User: A glutamate lies among aromatic side chains at this site on enterobactin synthase component D from Gammaproteobacteria. What does a nanobody need to fit there?

Target: MYRDFLTKLASITLPEGGLFEIERYIDQSGQAVLAQCDFDLAGCDIDLAATLEVQVPASVQLSVKKRQVEFIAGRYLANLCLTELMGTPYTVGIGAHREPIWPDGLMGAISHTHERAMALVAKREAFPFVGIDVEHWLDRETSTQIGFDIHDHNELDLLVTQGLTLEAATSLIFSAKESLFKATFPFIGRYFGFESARVVEFDRGEQTLVLMLEASLARYCLGQNLFRCQCFLQASTVTTVILNSSLDRTVITQRK

Starting nanobody: QVQLQESGGGLVQPGGSLRLSCAASGFPLFRFVMYWVRQAPEKGLEWVSTIEPLGGKTYYKDSVKGRFTVSRDNAKNTLYLQMNSLKPEDAAQYYCAAERDASGVVLKYRGQGTQVTVSS

This is the structural model for those sequences.
């Protein structure tokens, strides 16, 4: 899936505990790690946290099983990324609102569905902009109902003219804009809507798109207004990844 | 400005029904995990139900499953909680909430709440 983007590391198999297909990937420079897994809620419980050495705050202990498992899986994956990057065992911090607290000099993002979790962690000096998002595909009815709250006609046309269905295009644009929000939030520090970003380029063959952030927000993002996003369409899910250096503006300009 | 405003609470007899509404402004509801929590006197916040972004898969606390239904109207940007077969134990201040993770900061918004009272 990530063949030209990331290099696969040795797989991890747990003897029990309900997480499976645990995979790790590293970028060409060795400065970013992605980890992912699948899980089945029926095979998981809170004891998974002890097995995986994940610290669970009281607010999560009092949550329903679904939220407990999603938290544990995401934090386990984040810990795997940190351990690989740092070369020694590391545990991601836990904020007052259960948010991940990355060590100084690192950037990270976590995403999950009810059956899959992903984490991406990178050294800030190499990749200040780190975002990841995984979504189940929208159905056609939902795509029609909310699509123009997410994109405009021009954005949609960039994808549909390359053979994506309405559902795939809407889901991909949504996920890409979610990854951008996560990648830029450490700099912007507040909510901004879908209209603040626009898909300006899509290449199905390269599995990439380019998002343009409005100028008033880009000024907080080291002056960067163009962001490259890797796009992965699977049978029932879409995954988007932003892993951008402060020099990606130059790389994106090379395509002109 | 992000705002959530609950309404539809009130006094109802046991076995009765109420429909709570939560109107959102400043963000589209489908972008956030939306959920209902409640707080009875001398108790902490208790999770009631969740609706996920986009596809809107729903989850319920066991004690309300089959009696309560969470839903979302994207056109009106409004979240609903239909509460049927109400019991005295359901009496509480009900809040809607929105949550999403943003790379090391969880965005959380909550309204001011609406009171549900179950008694004669």
């Amino acid at each position: 899936m990530y063949r030209d983007f990331l290099t696969k590391l040795a797989s991890i198999t747990l003897p029990e505990g309900g997480l499976f297909e645990i995979e790790r990937y590293i970028d060409q420079s060795g400065q970013a790690v992605l980890a992912q897994c699948d899980f089945d809620l029926a095979g998981c419980d809170i004891d998974l946290a002890a097995t995986l050495e994940v610290q669970v705050p009281a607010s999560v202990q009092l949550s329903v099983k679904k939220r407990q498992v999603e938290f544990i899986a995401g934090r386990y994956l984040a810990n795997l990324c940190l351990t690989e990057l740092m070369g020694t065992p590391y545990t991601v911090g836990i904020g007052a609102h259960r948010e991940p607290i990355w060590p100084d000099g690192l950037m990270g993002a976590i995403s999950h569905t009810h059956e899959r979790a992903m984490a991406l962690v990178a050294k800030r000096e190499a990749f200040p902009f780190v975002g990841i998002d995984v979504e189940h595909w929208l159905d056609r009815e939902t795509s029609t109902q909310i699509g123009f709250d997410i994109h405009d006609h021009n954005e949609l046309d960039l994808l549909v003219t390359q053979g994506l269905t309405l559902e795939a295009a809407t889901s991909l644009i949504f996920s890409a804009k979610e990854s951008l929000f996560k990648a830029t939030f450490p700099f912007i520090g507040r909510y901004f809507g879908f209209e603040s970003a626009r898909v300006v380029e899509f290449d199905r063959g390269e599995q990439t798109l380019v998002l343009m952030l409005e100028a008033s927000l880009a000024r907080y993002c080291l002056g960067q207004n163009l962001f490259r996003c890797q796009c992965f369409l699977q049978a029932s899910t879409v995954t988007t990844v932003i892993l951008n250096s402060s020099l990606d503006r130059t790389v994106i300009t090379q395509r002109k | 400005q992000v705002q959530l405003q609950e309404s539809g609470g009130g006094l109802v007899q046991p076995g009765g029904s109420l429909r709570l509404s939560c109107a959102a402004s400043g963000f589209p509801l489908f972008r956030f995990v939306m959920y209902w929590v409640r707080q009875a006197p001398e108790k902490g916040l208790e999770w009631v139900s969740t609706i996920e972004p986009l596809g809107g898969k729903t989850y319920y606390k066991d004690s309300v499953k089959g009696r309560f239904t969470v839903s979302r109207d994207n056109a009106k940007n409004t979240l609903y909680l239909q509460m049927n077969s109400l019991k005295p134990e359901d009496a509480a201040q009900y809040y809607c909430a929105a949550e999403r993770d943003a790379s090391g900061v969880v965005l959380k918004y909550r309204g001011q709440g609406t009171q549900v009272t179950v008694s004669s």

Reply: That glutamate is target E178, numbering sequentially along each chain, and it starts with salt bridges to binder R31 and R100. All structures here are model-generated, and the effects on binding are predicted from them rather than measured. Each step mutates the incumbent, the best design so far, and is compared with it.

User: What does K108→D do in CDR3?

Reply: It is predicted to be neutral, so the incumbent stays. Lysine sits near the like charge of target R98, whereas aspartate forms salt bridges with target R67 and R98. The contacts don't explain why this better charge match brings no benefit.

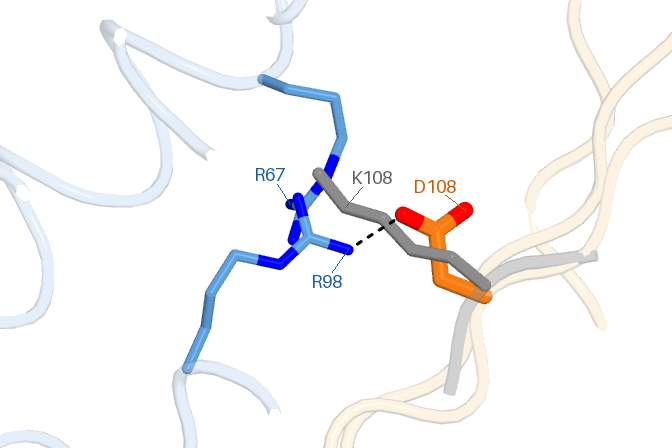
K108→D beside target R67 and R98, with the old side chain in gray overlaid on the new pose, the new one in orange and target residues in blue. Only one of the repeated predictions is pictured each time, with dashes for its possible hydrogen bonds; the description keeps to bonds found in a majority of the models.

User: And R31→L in CDR1?

Reply: That is a predicted loss. Besides pairing with target E178, arginine hydrogen-bonds to Y191 and the F192 backbone. Leucine rests against target F174 and F194 in a shifted pose, which probably cannot repay those polar bonds.

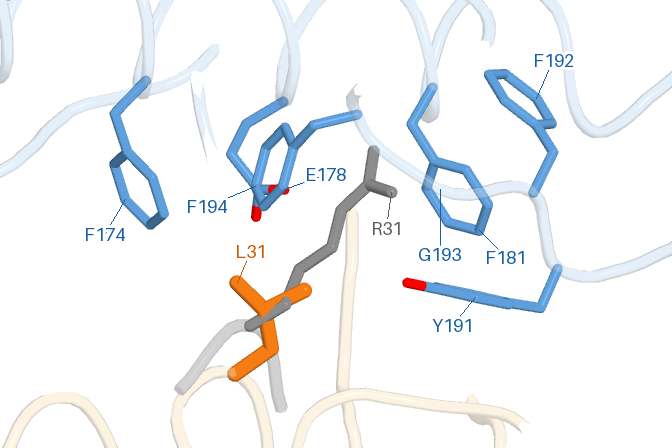
R31→L among target F174, E178, Y191, F192 and F194.

User: What about R31→K?

Reply: It gives a much poorer predicted binder, with no reliable pose. Lysine keeps the charge, so arginine's reach and its ability to donate hydrogen bonds in several directions probably matter too.

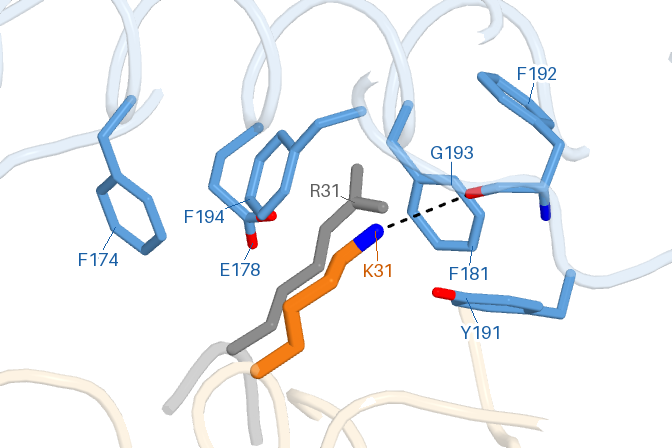
R31→K with target E178, Y191, F192 and F194.

User: How does E99→F in CDR3 fare?

Reply: The predicted loss is large. Binder E99 forms salt bridges with target R67 and R98, which a neutral ring cannot do. That is a plausible cause, though the mutant's placement is uncertain.

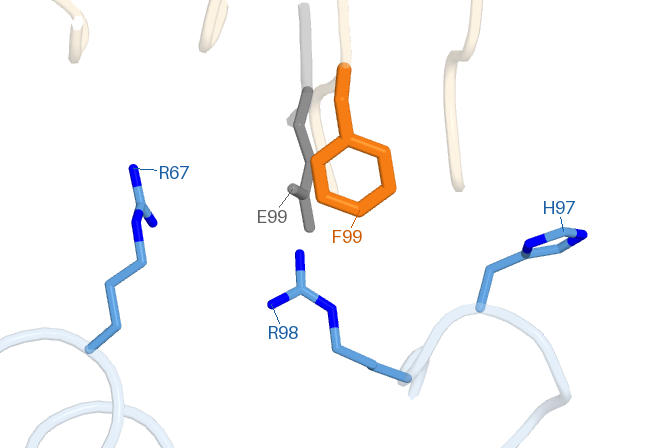
E99→F with target R67, H97 and R98.

User: And L107→V in the same loop?

Reply: This mutation is predicted to be deleterious. Leucine only grazes target F181 and F185. Valine packs against both, but the pose moves and binder A102 loses target F181, so the closer fit may come at the loop's expense.

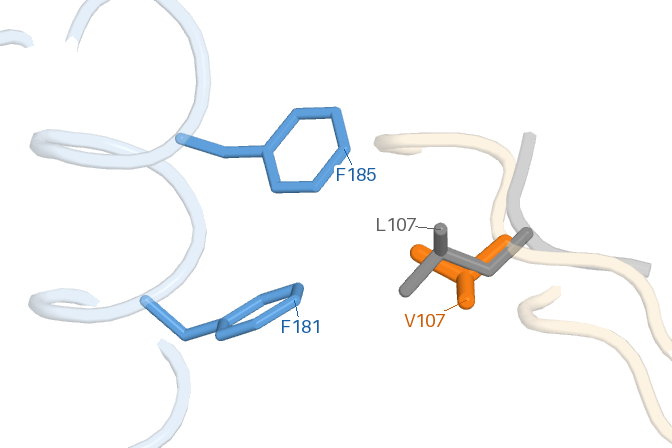
L107→V beside target F181 and F185.

User: What comes of L54→F in CDR2?

Reply: A poorer predicted binder results. Leucine nestles against target E135, L138 and F174. A rigid ring may be too bulky there, but no dependable pose is available to confirm it.

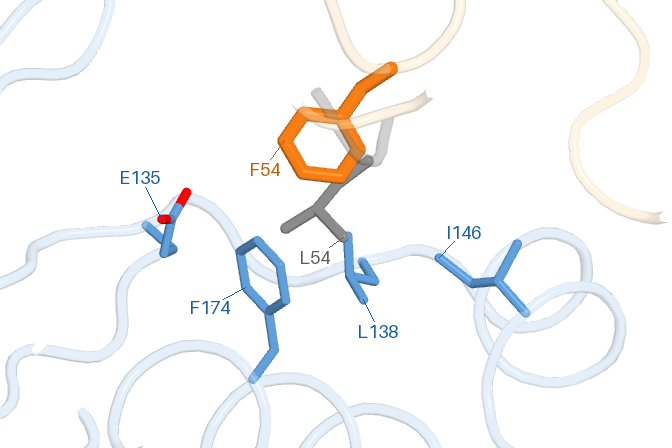
L54→F with target E135, L138, I146 and F174.

User: How about A102→I in CDR3?

Reply: It brings a predicted loss. Both side chains lie against target F181 and F185, so the contacts offer no clear reason.

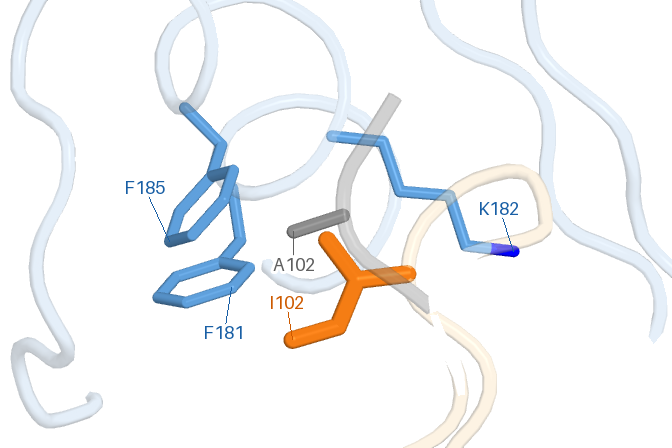
A102→I beside target F181, K182 and F185.

User: What does R100→Y do in that loop?

Reply: It produces a large predicted gain and becomes the incumbent. Tyrosine replaces the salt bridge to target E178 with a hydrogen bond and packs against both E178 and F181. A ring with a polar tip plausibly suits an acid in aromatic surroundings.

The pose also shifts, which may contribute. Binder D101 pairs with target R98, and binder S103 hydrogen-bonds to the target's I110 backbone, while binder E99 loses its bridge to target R67.

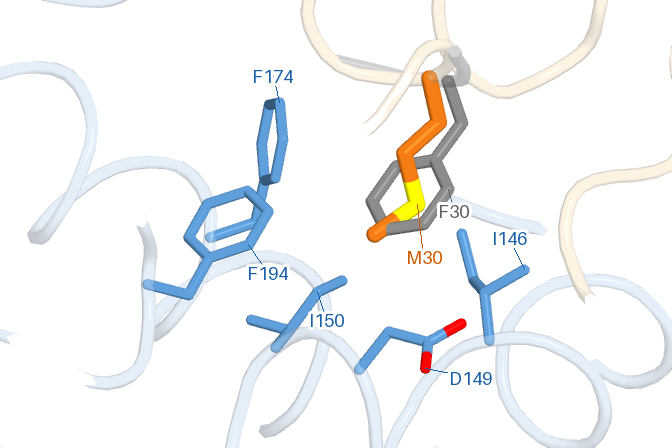
F30→M with target I146, D149, I150, F174 and F194.

User: That side of the site involves F30→M in CDR1, the step that comes just before R100→Y. How does it compare with the starting design?

Reply: It is predicted to be deleterious and is not kept. Phenylalanine covers a largely hydrophobic patch of target I146, D149, I150, F174 and F194. Flexible methionine probably fills it less well, though its pose is unresolved. The incumbent therefore carries R100→Y alone.

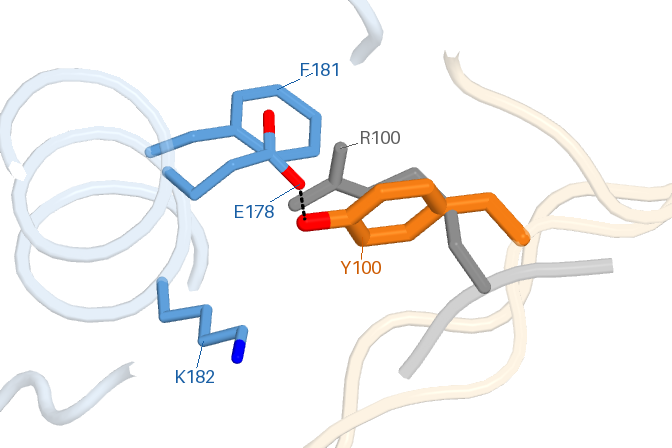
R100→Y beside target E178, F181 and K182.

User: With Y100 in place, what does L54→I do?

Reply: Predicted binding is about the same, and leucine stays. Both isomers contact target L138 and F174, suggesting that this spot accepts either branching pattern at this size.

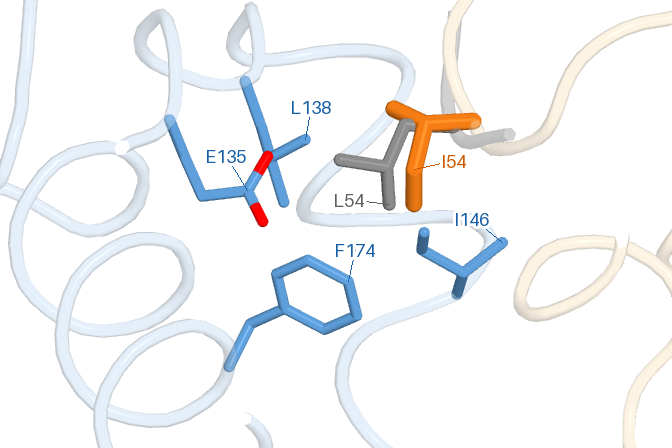
L54→I with target E135, L138, I146 and F174.

User: And K57→N in CDR2?

Reply: The mutation is predicted to be neutral and is left behind. Lysine just brushes target H114, and asparagine just brushes target K66, so the position seems peripheral.

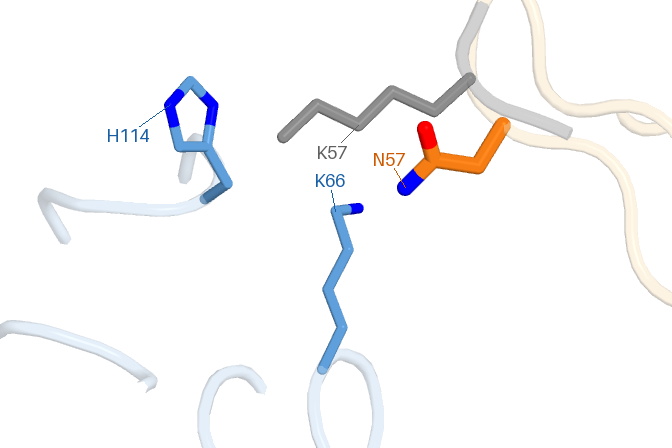
K57→N with target K66 and H114.

User: What about A102→V + V106→I in CDR3?

Reply: Together they make a better predicted binder, the new incumbent. Alanine at this stage only skims target K182, whereas valine packs against F181, K182 and F185. Position 106 gives up target H97 and E99 for a light touch on R98. Binder E99 also switches from target R98 to R67, and binder D101 loses its salt bridge.

Fuller packing at 102 may help, but neither mutation is tested alone. The earlier loss with isoleucine, in a different background, cautions against simply adding bulk there.

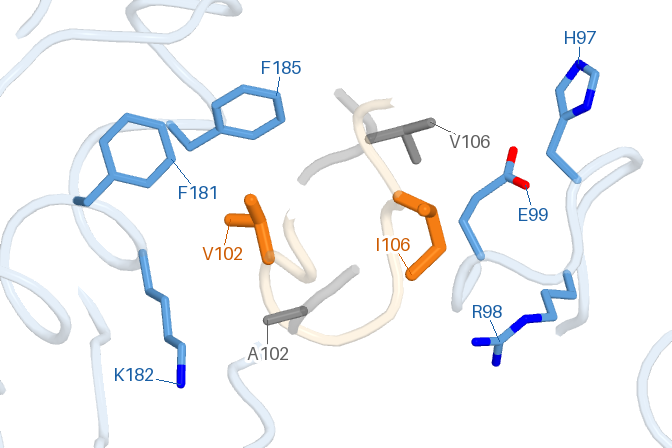
A102→V + V106→I with target H97, R98, E99, F181, K182 and F185.

User: How does R31→F fare on this incumbent?

Reply: It is predicted to be strongly deleterious. Arginine's bonds to target E178, Y191 and F192 disappear. The new ring takes over target D149, I150 and F194 from binder F30, which now meets target T142. The neighboring rings apparently compete for one patch.

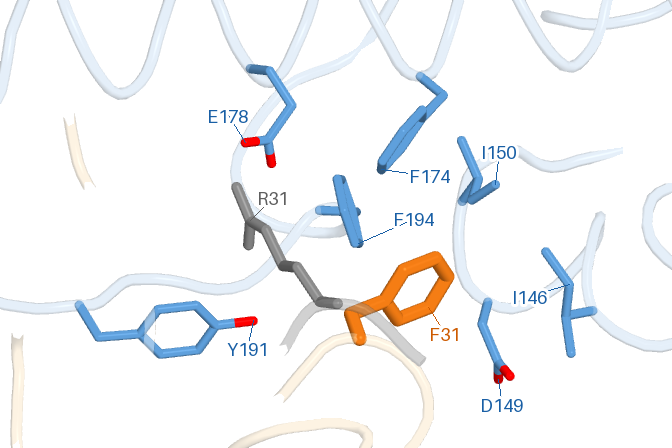
R31→F among target I146, D149, I150, F174, E178, Y191 and F194.

User: And F32→Y next door?

Reply: This step is a predicted loss. Either ring leans on target Y191, so the contacts leave the cost of the hydroxyl unexplained.

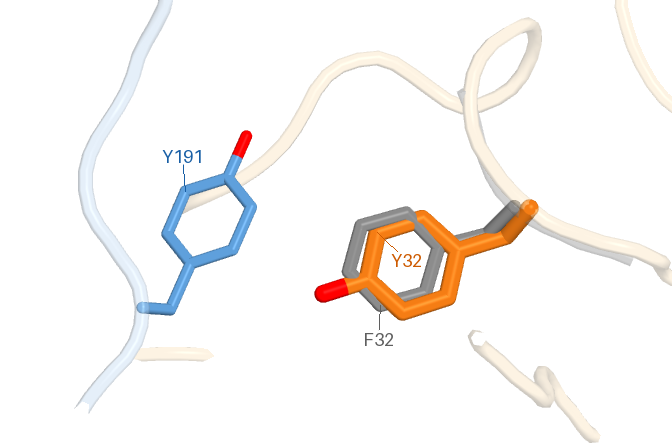
F32→Y beside target Y191.

User: What does G55→Q do in CDR2?

Reply: It is predicted to be beneficial and joins the incumbent. Glycine hardly reaches target T142. Glutamine lies along target L138 and T142 and hydrogen-bonds to the D139 backbone, probably making use of surface that glycine leaves open.

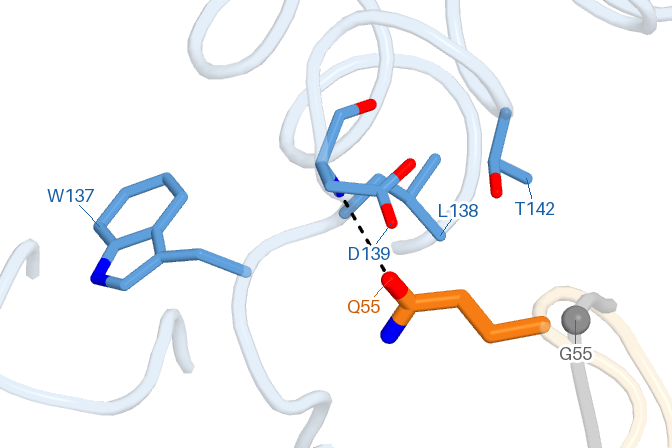
G55→Q with target W137, L138, D139 and T142.

User: Which design is best overall?

Reply: It carries G55→Q + R100→Y + A102→V + V106→I and is a far better predicted binder than the start, with a confidently modelled interface.

Final nanobody: QVQLQESGGGLVQPGGSLRLSCAASGFPLFRFVMYWVRQAPEKGLEWVSTIEPLQGKTYYKDSVKGRFTVSRDNAKNTLYLQMNSLKPEDAAQYYCAAEYDVSGVILKYRGQGTQVTVSS

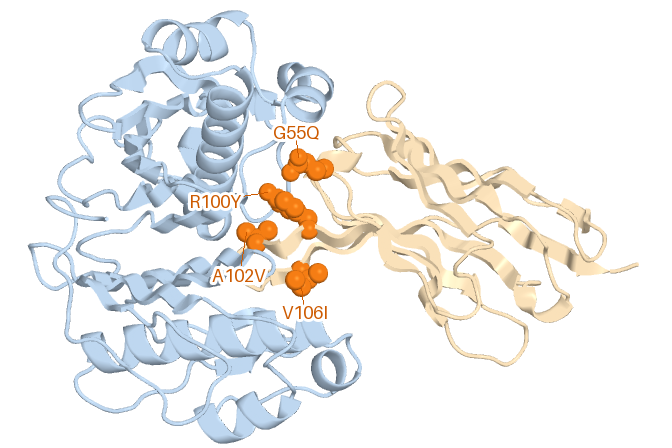
The final complex, with the target in pale blue, the binder in pale orange and side chains that differ from the start as orange spheres.

User: So what does this target want from a binder?

Reply: The predictions favor polar bonds combined with packing around target E178, supplied by binder R31 and Y100. They favor phenylalanine at binder 30 for the hydrophobic patch and at 32 against target Y191, plus glutamate at 99 facing the target's arginines.

In CDR2, they prefer leucine or isoleucine at 54 and a glutamine at 55 that reaches the target backbone. In CDR3, they favor V102 and I106 as a pair, with L107 retained.

They argue against replacing R31, even with lysine, and against methionine at 30, tyrosine at 32, phenylalanine at 54 or 99, and isoleucine at 102. Extra salt bridges from 108 bring no predicted gain.